Designing a minibinder against a bacterial transcriptional repressor

The target was a transcriptional repressor from the Terrabacteria group: MQRRNTKQRTLVLDAVRSRNDHPTAEDIYLDVRRQDDKISRATVYRNLRLLEDTHAITCVKAPGGDRFDLRLDAHAHVVCTECGAVIDATLPYDESADDAVATGTGYTVTGHSTIFTGICPNCQRTGNPEQ

The starting minibinder was: SEEEEERLYRELMRDPEARREGRRLAEEQGYEEPLGVLYYLMARAKKRGDYEAYKAVQRIFYRKLEEWRRRQQ

The predicted pose of the binder on its target:
């Protein structure tokens, strides 16, 4: 018989799946708490790890901390260095990069992910106010 | 070759464990079932240390993923 742990895992998964803005673990916790006001941060973080380990979500290792993504395929992201916003970059996966690195290093390259850094349009406006 | 990849792809789709687990992944992610199966098989091959199989399945996965995304547009 399933217990509250299964319900909590489903709430965490749904919170990740309901967003497209690459939330942090804290963002997910705040979302889940609106549905289950007794849930702890530790419980949410444990469920995020479990969901990652079971291939239900992925973790984006970004400057400023880990983000969570419903997409399982490796792909590129852009991080705003001013506000921390993360978006998908629209680039196909580049297998030739893996092959080139394997050739140059002798590694079996199992994949890569790319993090671009930049300044988002909102921060460009606020970072350059009219004098 | 393309013919060899298609033959491998058809064989991969017959794996009962991969079909079961891949179907679950695809349903959760909104992908078509073959993508879920290929993803599961990549993960399994990597966990088993079979990197030759991993790279072979990975090549098929990314080709099918691109084809599927084009159909979604």
């Amino acid at each position: 018989m399933q217990r509250r742990n299964t319900k909590q895992r489903t709430l965490v998964l749904d919170a990740v799946r309901s967003r497209n803005d690459h939330p942090t673990a804290e963002d997910i916790y705040l979302d889940v708490r609106r549905q289950d006001d007794k849930i702890s941060r530790a419980t949410v973080y444990r469920n995020l790890r479990l969901l990652e380990d079971t291939h239900a979500i992925t973790c984006v290792k970004a400057p400023g901390g880990d983000r969570f993504d419903l997409r399982l395929d490796a792909h590129a992201h852009v991080v705003c260095t001013e506000c921390g916003a993360v978006i998908d970059a629209t680039l196909p996966y580049d297998e030739s990069a893996d092959d080139a690195v394997a050739t140059g290093t002798g590694y079996t390259v199992t994949g890569h992910s790319t993090i671009f850094t930049g300044i988002c349009p909102n921060c460009q406006r606020t970072g350059n106010p009219e004098q | 070759s393309e013919e060899e990849e298609e033959r491998l792809y058809r064989e991969l789709m017959r794996d009962p464990e991969a079909r079961r687990e891949g179907r679950r992944l695809a349903e959760e992610q909104g992908y078509e079932e073959p993508l879920g199966v290929l993803y599961y098989l990549m993960a399994r091959a990597k966990k088993r240390g079979d990197y030759e199989a991993y790279k072979a399945v990975q090549r098929i996965f990314y080709r099918k993923l691109e084809e599927w995304r084009r159909r979604q547009q």

All structures and changes in binding described here were computed, not measured.

Predicted affinity after Leu25→Ile, Gln29→Arg and Gln58→Arg stood far above that of the starting design, which could not be placed reliably on the target. Arg29 now hydrogen-bonded to the target's Thr58 and the backbone of His55, Leu70 and Arg71. Ile25 rested on target His55, and Arg58 formed salt bridges with target Glu95 and Asp98. All three replacements were kept, their separate contributions unknown.

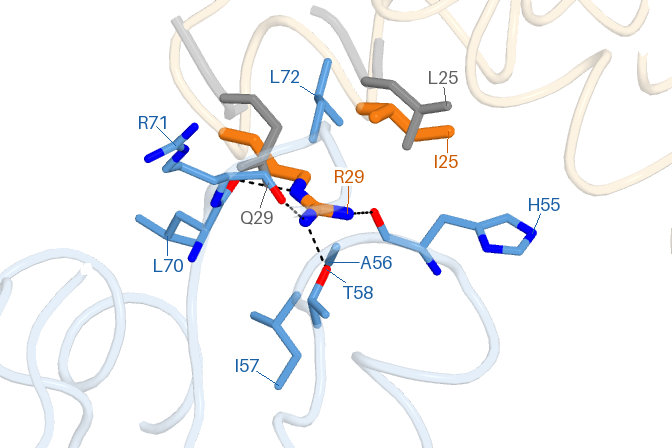
Gln29→Arg and Leu25→Ile near target His55, Thr58, Leu70 and Arg71, with old side chains gray, new ones orange and target residues blue. These views use one predicted model apiece and draw its polar contacts as dashes; the discussion ignores those that don't recur across predictions.

The next variant carried Leu65→Arg, which greatly diminished predicted binding. Leu65 had lain against target Asp73. Arginine might have paired with that acid, but the binder no longer docked convincingly, perhaps because of target Arg71 nearby.

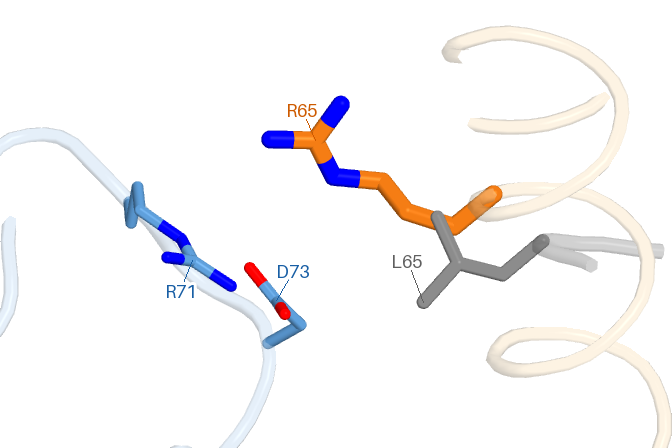
Leu65→Arg beside target Arg71 and Asp73.

In the model, Glu28→Leu, Tyr31→Arg and Arg58→Glu appeared to leave the binder far worse at binding. The old residues had made, respectively, a salt bridge to target Arg9, a hydrogen bond to target Leu72 and salt bridges to target Glu95 and Asp98. No dependable complex emerged, with charge reversal at 58 one possible cause.

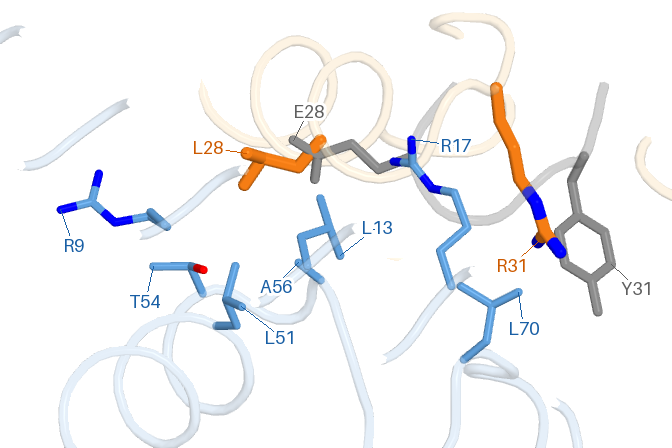
Glu28→Leu and Tyr31→Arg with target Arg9, Leu13, Arg17 and Leu70.

Computed affinity after Phe61→Ser fell far below that of the best design so far. The ring had covered target Leu72 and Asp73. Serine was probably too small to replace it, and the binder's placement became uncertain.

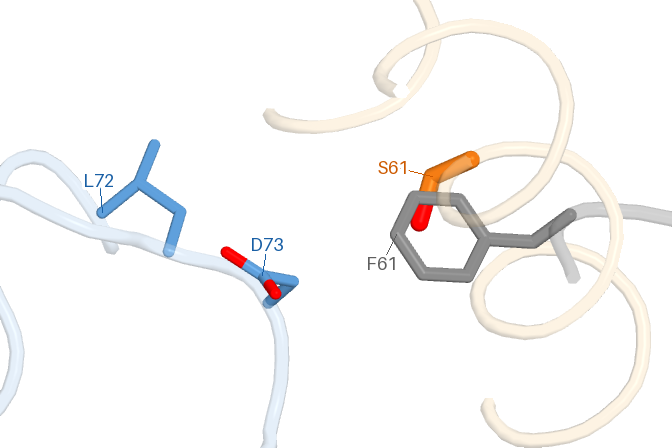
Phe61→Ser beside target Leu72 and Asp73.

Tyr31→Leu was examined next, and it sharply reduced predicted binding. Leucine still touched target Leu72 but could not make tyrosine's hydrogen bond to that residue's backbone, suggesting that hydrophobic contact alone was insufficient here.

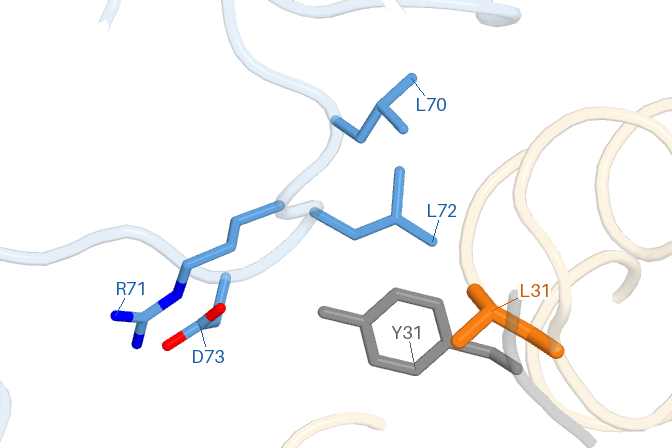
Tyr31→Leu beside target residues Leu70 to Asp73.

Glu28→Pro with Ala43→Ser appeared to make the modelled binder much weaker. Proline kept the main-chain hydrogen bond to target Arg17 but gave up the salt bridge to target Arg9 and the packing against Leu13, and it may have strained the binder's second helix. Residue 43 only grazed target His55 either way.

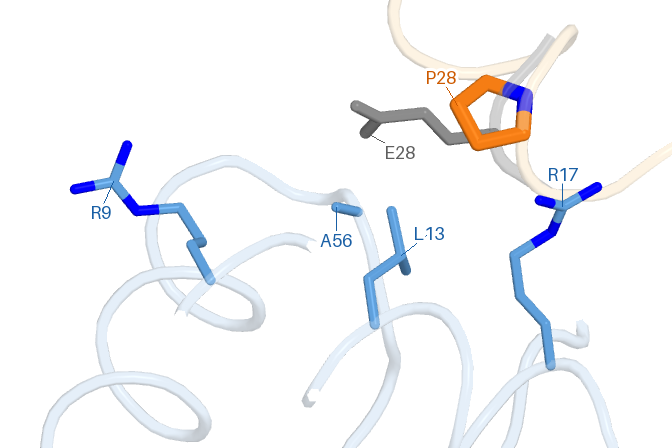
Glu28→Pro with target Arg9, Leu13, Arg17 and Ala56.

After Tyr62→Arg, predicted affinity stood above that of the best design so far. Arginine preserved tyrosine's contact with target Tyr93 and added a salt bridge to target Glu95, so a long, positively tipped side chain seemed to suit this aromatic and acidic patch. The binder's Lys46 also settled against target Thr110. Arg62 was carried forward.

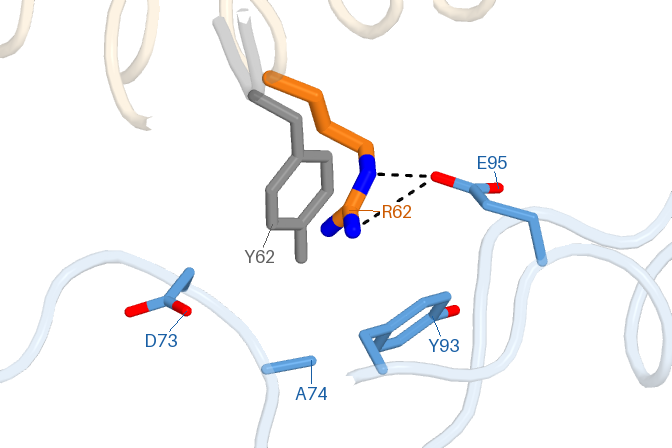
Tyr62→Arg near target Tyr93 and Glu95.

The next variant combined Lys46→Arg and Arg69→Asn, and computed binding was diminished. Residue 46 still met target Thr110, but Asn69 made no lasting contact, and the binder's Tyr40 left target His55. Losing Arg69's salt bridge to target Asp73 may have outweighed relief from the like charge of target Arg71.

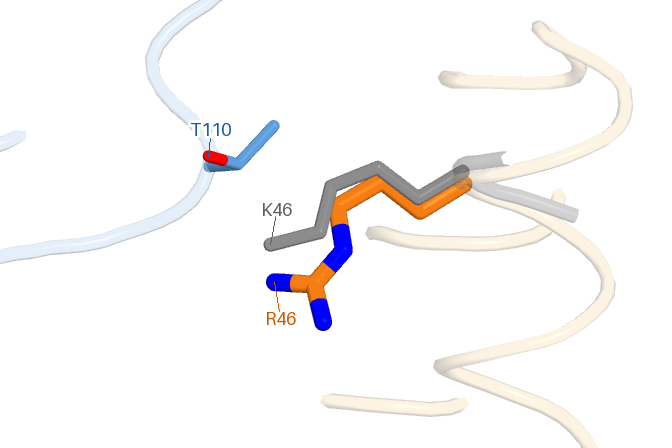
Lys46→Arg beside target Thr110.

In the model, Glu28→Gln and Lys55→Phe appeared to leave the binder better at binding. Lys55 had lacked a stable partner, whereas phenylalanine lay on target Thr108 and Thr110, whose methyl groups can suit a ring. Gln28 lost the salt bridge to target Arg9 but kept Leu13 and Arg17 and added Ala56. The binder's Arg58 traded its bonds to target Tyr93 and Glu95 for one to the Thr110 backbone. Both replacements were kept, though neither was tested alone.

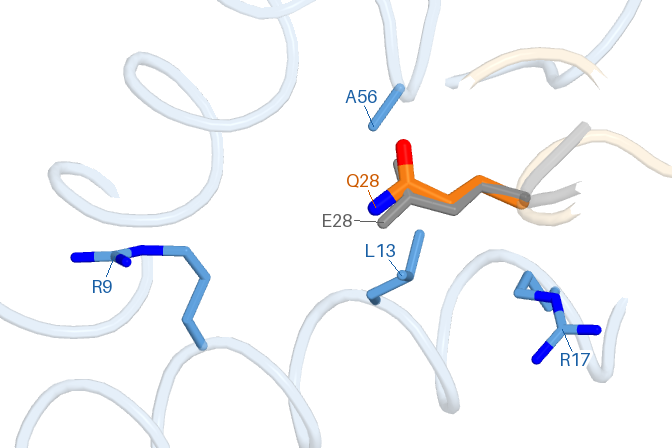
Glu28→Gln with target Arg9, Leu13, Arg17 and Ala56.

Expected affinity after Arg24→Phe and Arg62→Phe lay far below that of the best design so far. Residue 24 gave up its hydrogen bond to the target's Thr54 backbone and leaned on target Arg3 instead. Phe62 still touched target Tyr93 but, like the earlier tyrosine, had no charge to offer Glu95.

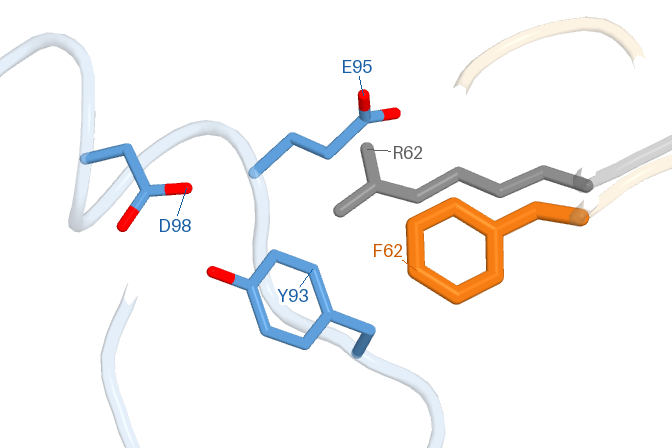
Arg62→Phe near target Tyr93, Glu95 and Asp98.

Tyr51→Ser and Arg58→Thr were examined together, and they greatly weakened predicted binding. Tyr51 had rested on target Thr108 and Thr110, and Arg58 had bonded to the latter's backbone. The shorter side chains probably could not reach this loop, and no well-defined binding mode remained.

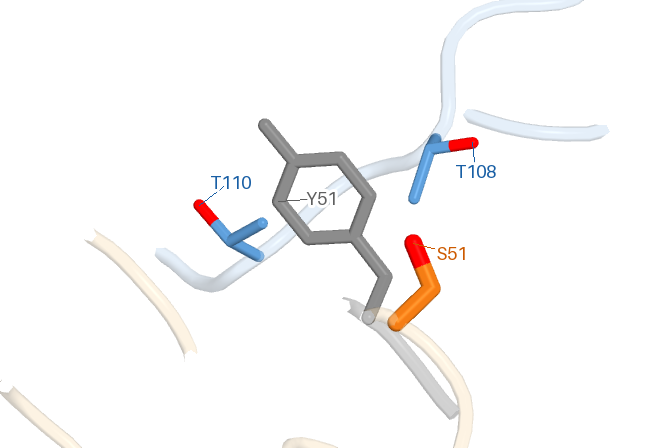
Tyr51→Ser, overlaid on the earlier design's pose, beside target Thr108 and Thr110.

With Tyr31→Glu, Tyr39→Ile and Arg69→Tyr, the modelled binder appeared to bind far less well. Glu31 only brushed target Leu70 to Leu72, without tyrosine's hydrogen bond, and the binder's Arg29 lost part of its hold on that loop. Ile39 retained contact with target His55 and Leu72, while Tyr69 lay against target Arg71 and Asp73 without the former salt bridge.

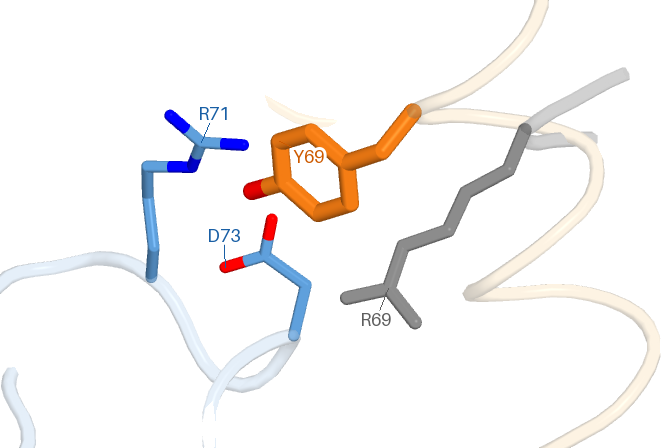
Arg69→Tyr beside target Arg71 and Asp73.

Predicted affinity after Phe61→Tyr stood below that of the best design so far. Phenylalanine had sat against target Leu72 and Asp73, whereas tyrosine scarcely met them, suggesting that the added hydroxyl was poorly accommodated.

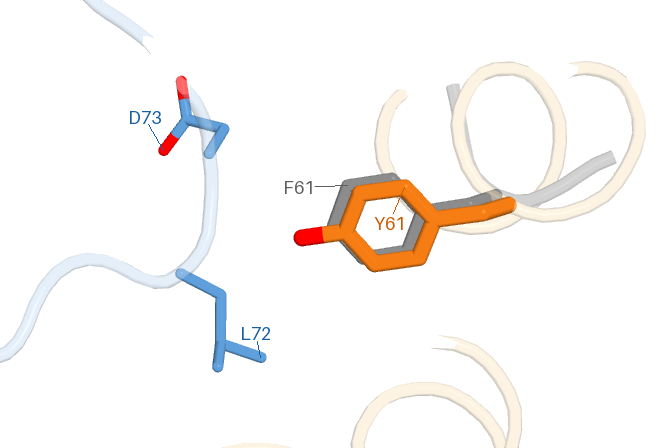
Phe61→Tyr beside target Leu72 and Asp73.

Another variant paired Tyr31→Trp with Leu35→Phe, and computed binding was reduced. Both new rings packed against target Leu72, which Leu35 had only skimmed, but residue 31's hydrogen bond moved from the backbone of target Leu72 to that of Leu70. These contacts did not clearly explain the loss.

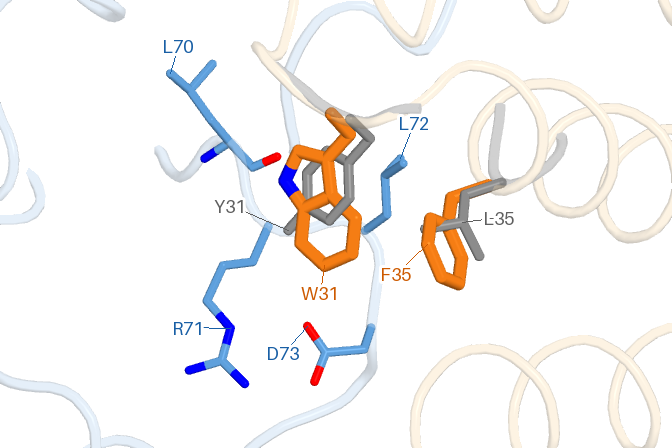
Tyr31→Trp and Leu35→Phe beside target residues Leu70 to Asp73.

In the model, Arg24→Gln and Tyr40→Thr appeared to leave the binder worse at binding. Arg24 had hydrogen-bonded to target Thr54, and Tyr40 had leaned on target His55. Neither replacement kept a consistent contact, probably because both were shorter.

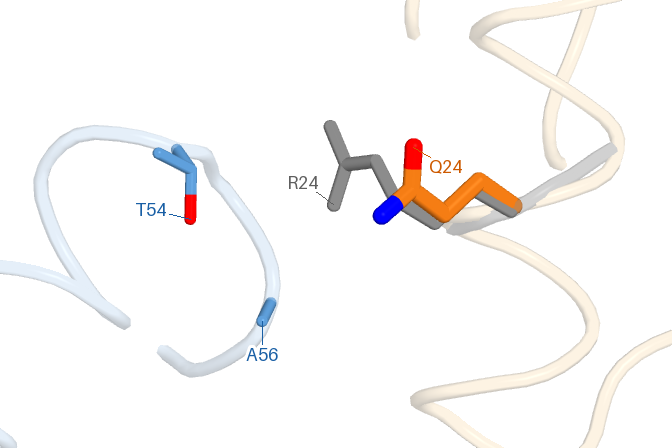
Arg24→Gln near target Thr54 and Ala56.

Computed affinity after Phe55→Asp and Leu65→Tyr came out below that of the best design so far. Asp55 lost the packing on target Thr108 and Thr110, and the binder's Arg58 released the Thr110 backbone. Tyr65 gained a hydrogen bond to target Asp73, but the binder's Arg69 lost its salt bridge to that same acid.

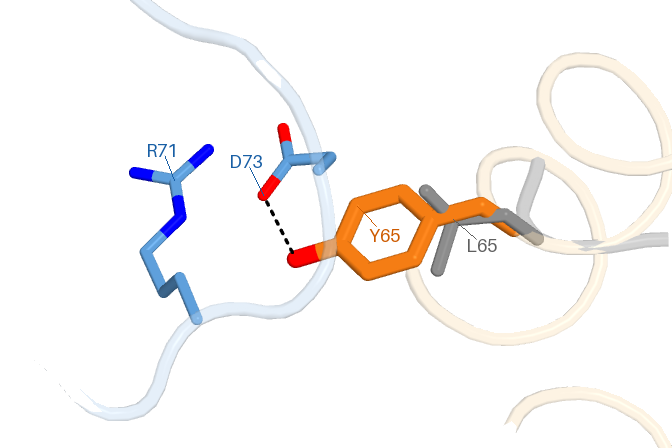
Leu65→Tyr beside target Arg71 and Asp73.

The best design overall carried Leu25→Ile, Glu28→Gln, Gln29→Arg, Lys55→Phe, Gln58→Arg and Tyr62→Arg. It had a confidently modelled interface and was predicted to bind far better than the start. Its sequence was: SEEEEERLYRELMRDPEARREGRRIAEQRGYEEPLGVLYYLMARAKKRGDYEAYFAVRRIFRRKLEEWRRRQQ

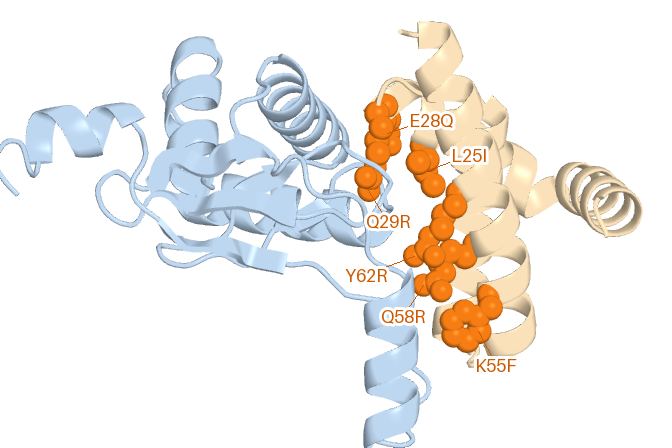
The final complex, with the target pale blue, the binder pale orange and side chains that differ from the start as orange spheres.

Overall, the predictions favored a binder that hydrogen-bonded to the backbone of the target's loops and packed around those bonds. Against target Thr54 to Thr58 and Leu70 to Asp73, that meant arginine at binder positions 24, 29 and 69, tyrosine at 31, phenylalanine at 61 and leucine at 65, supported by Ile25, Gln28, Tyr39 and Tyr40. Target Tyr93 and Glu95 favored arginine at 62, while target Thr108 and Thr110 were met by the binder's aromatic Tyr51, Tyr54 and Phe55, along with Lys46 and Arg58.

The evidence was cleanest at binder positions 31, 61, 62 and 65, each changed alone; the rest depended on combined replacements or contacts only. The predictions argued against leucine at 31, serine or tyrosine at 61 and arginine at 65. With less certainty, they also disfavored proline at 28, acids at 55 or 58, and shortening the side chains that reached the target's loops.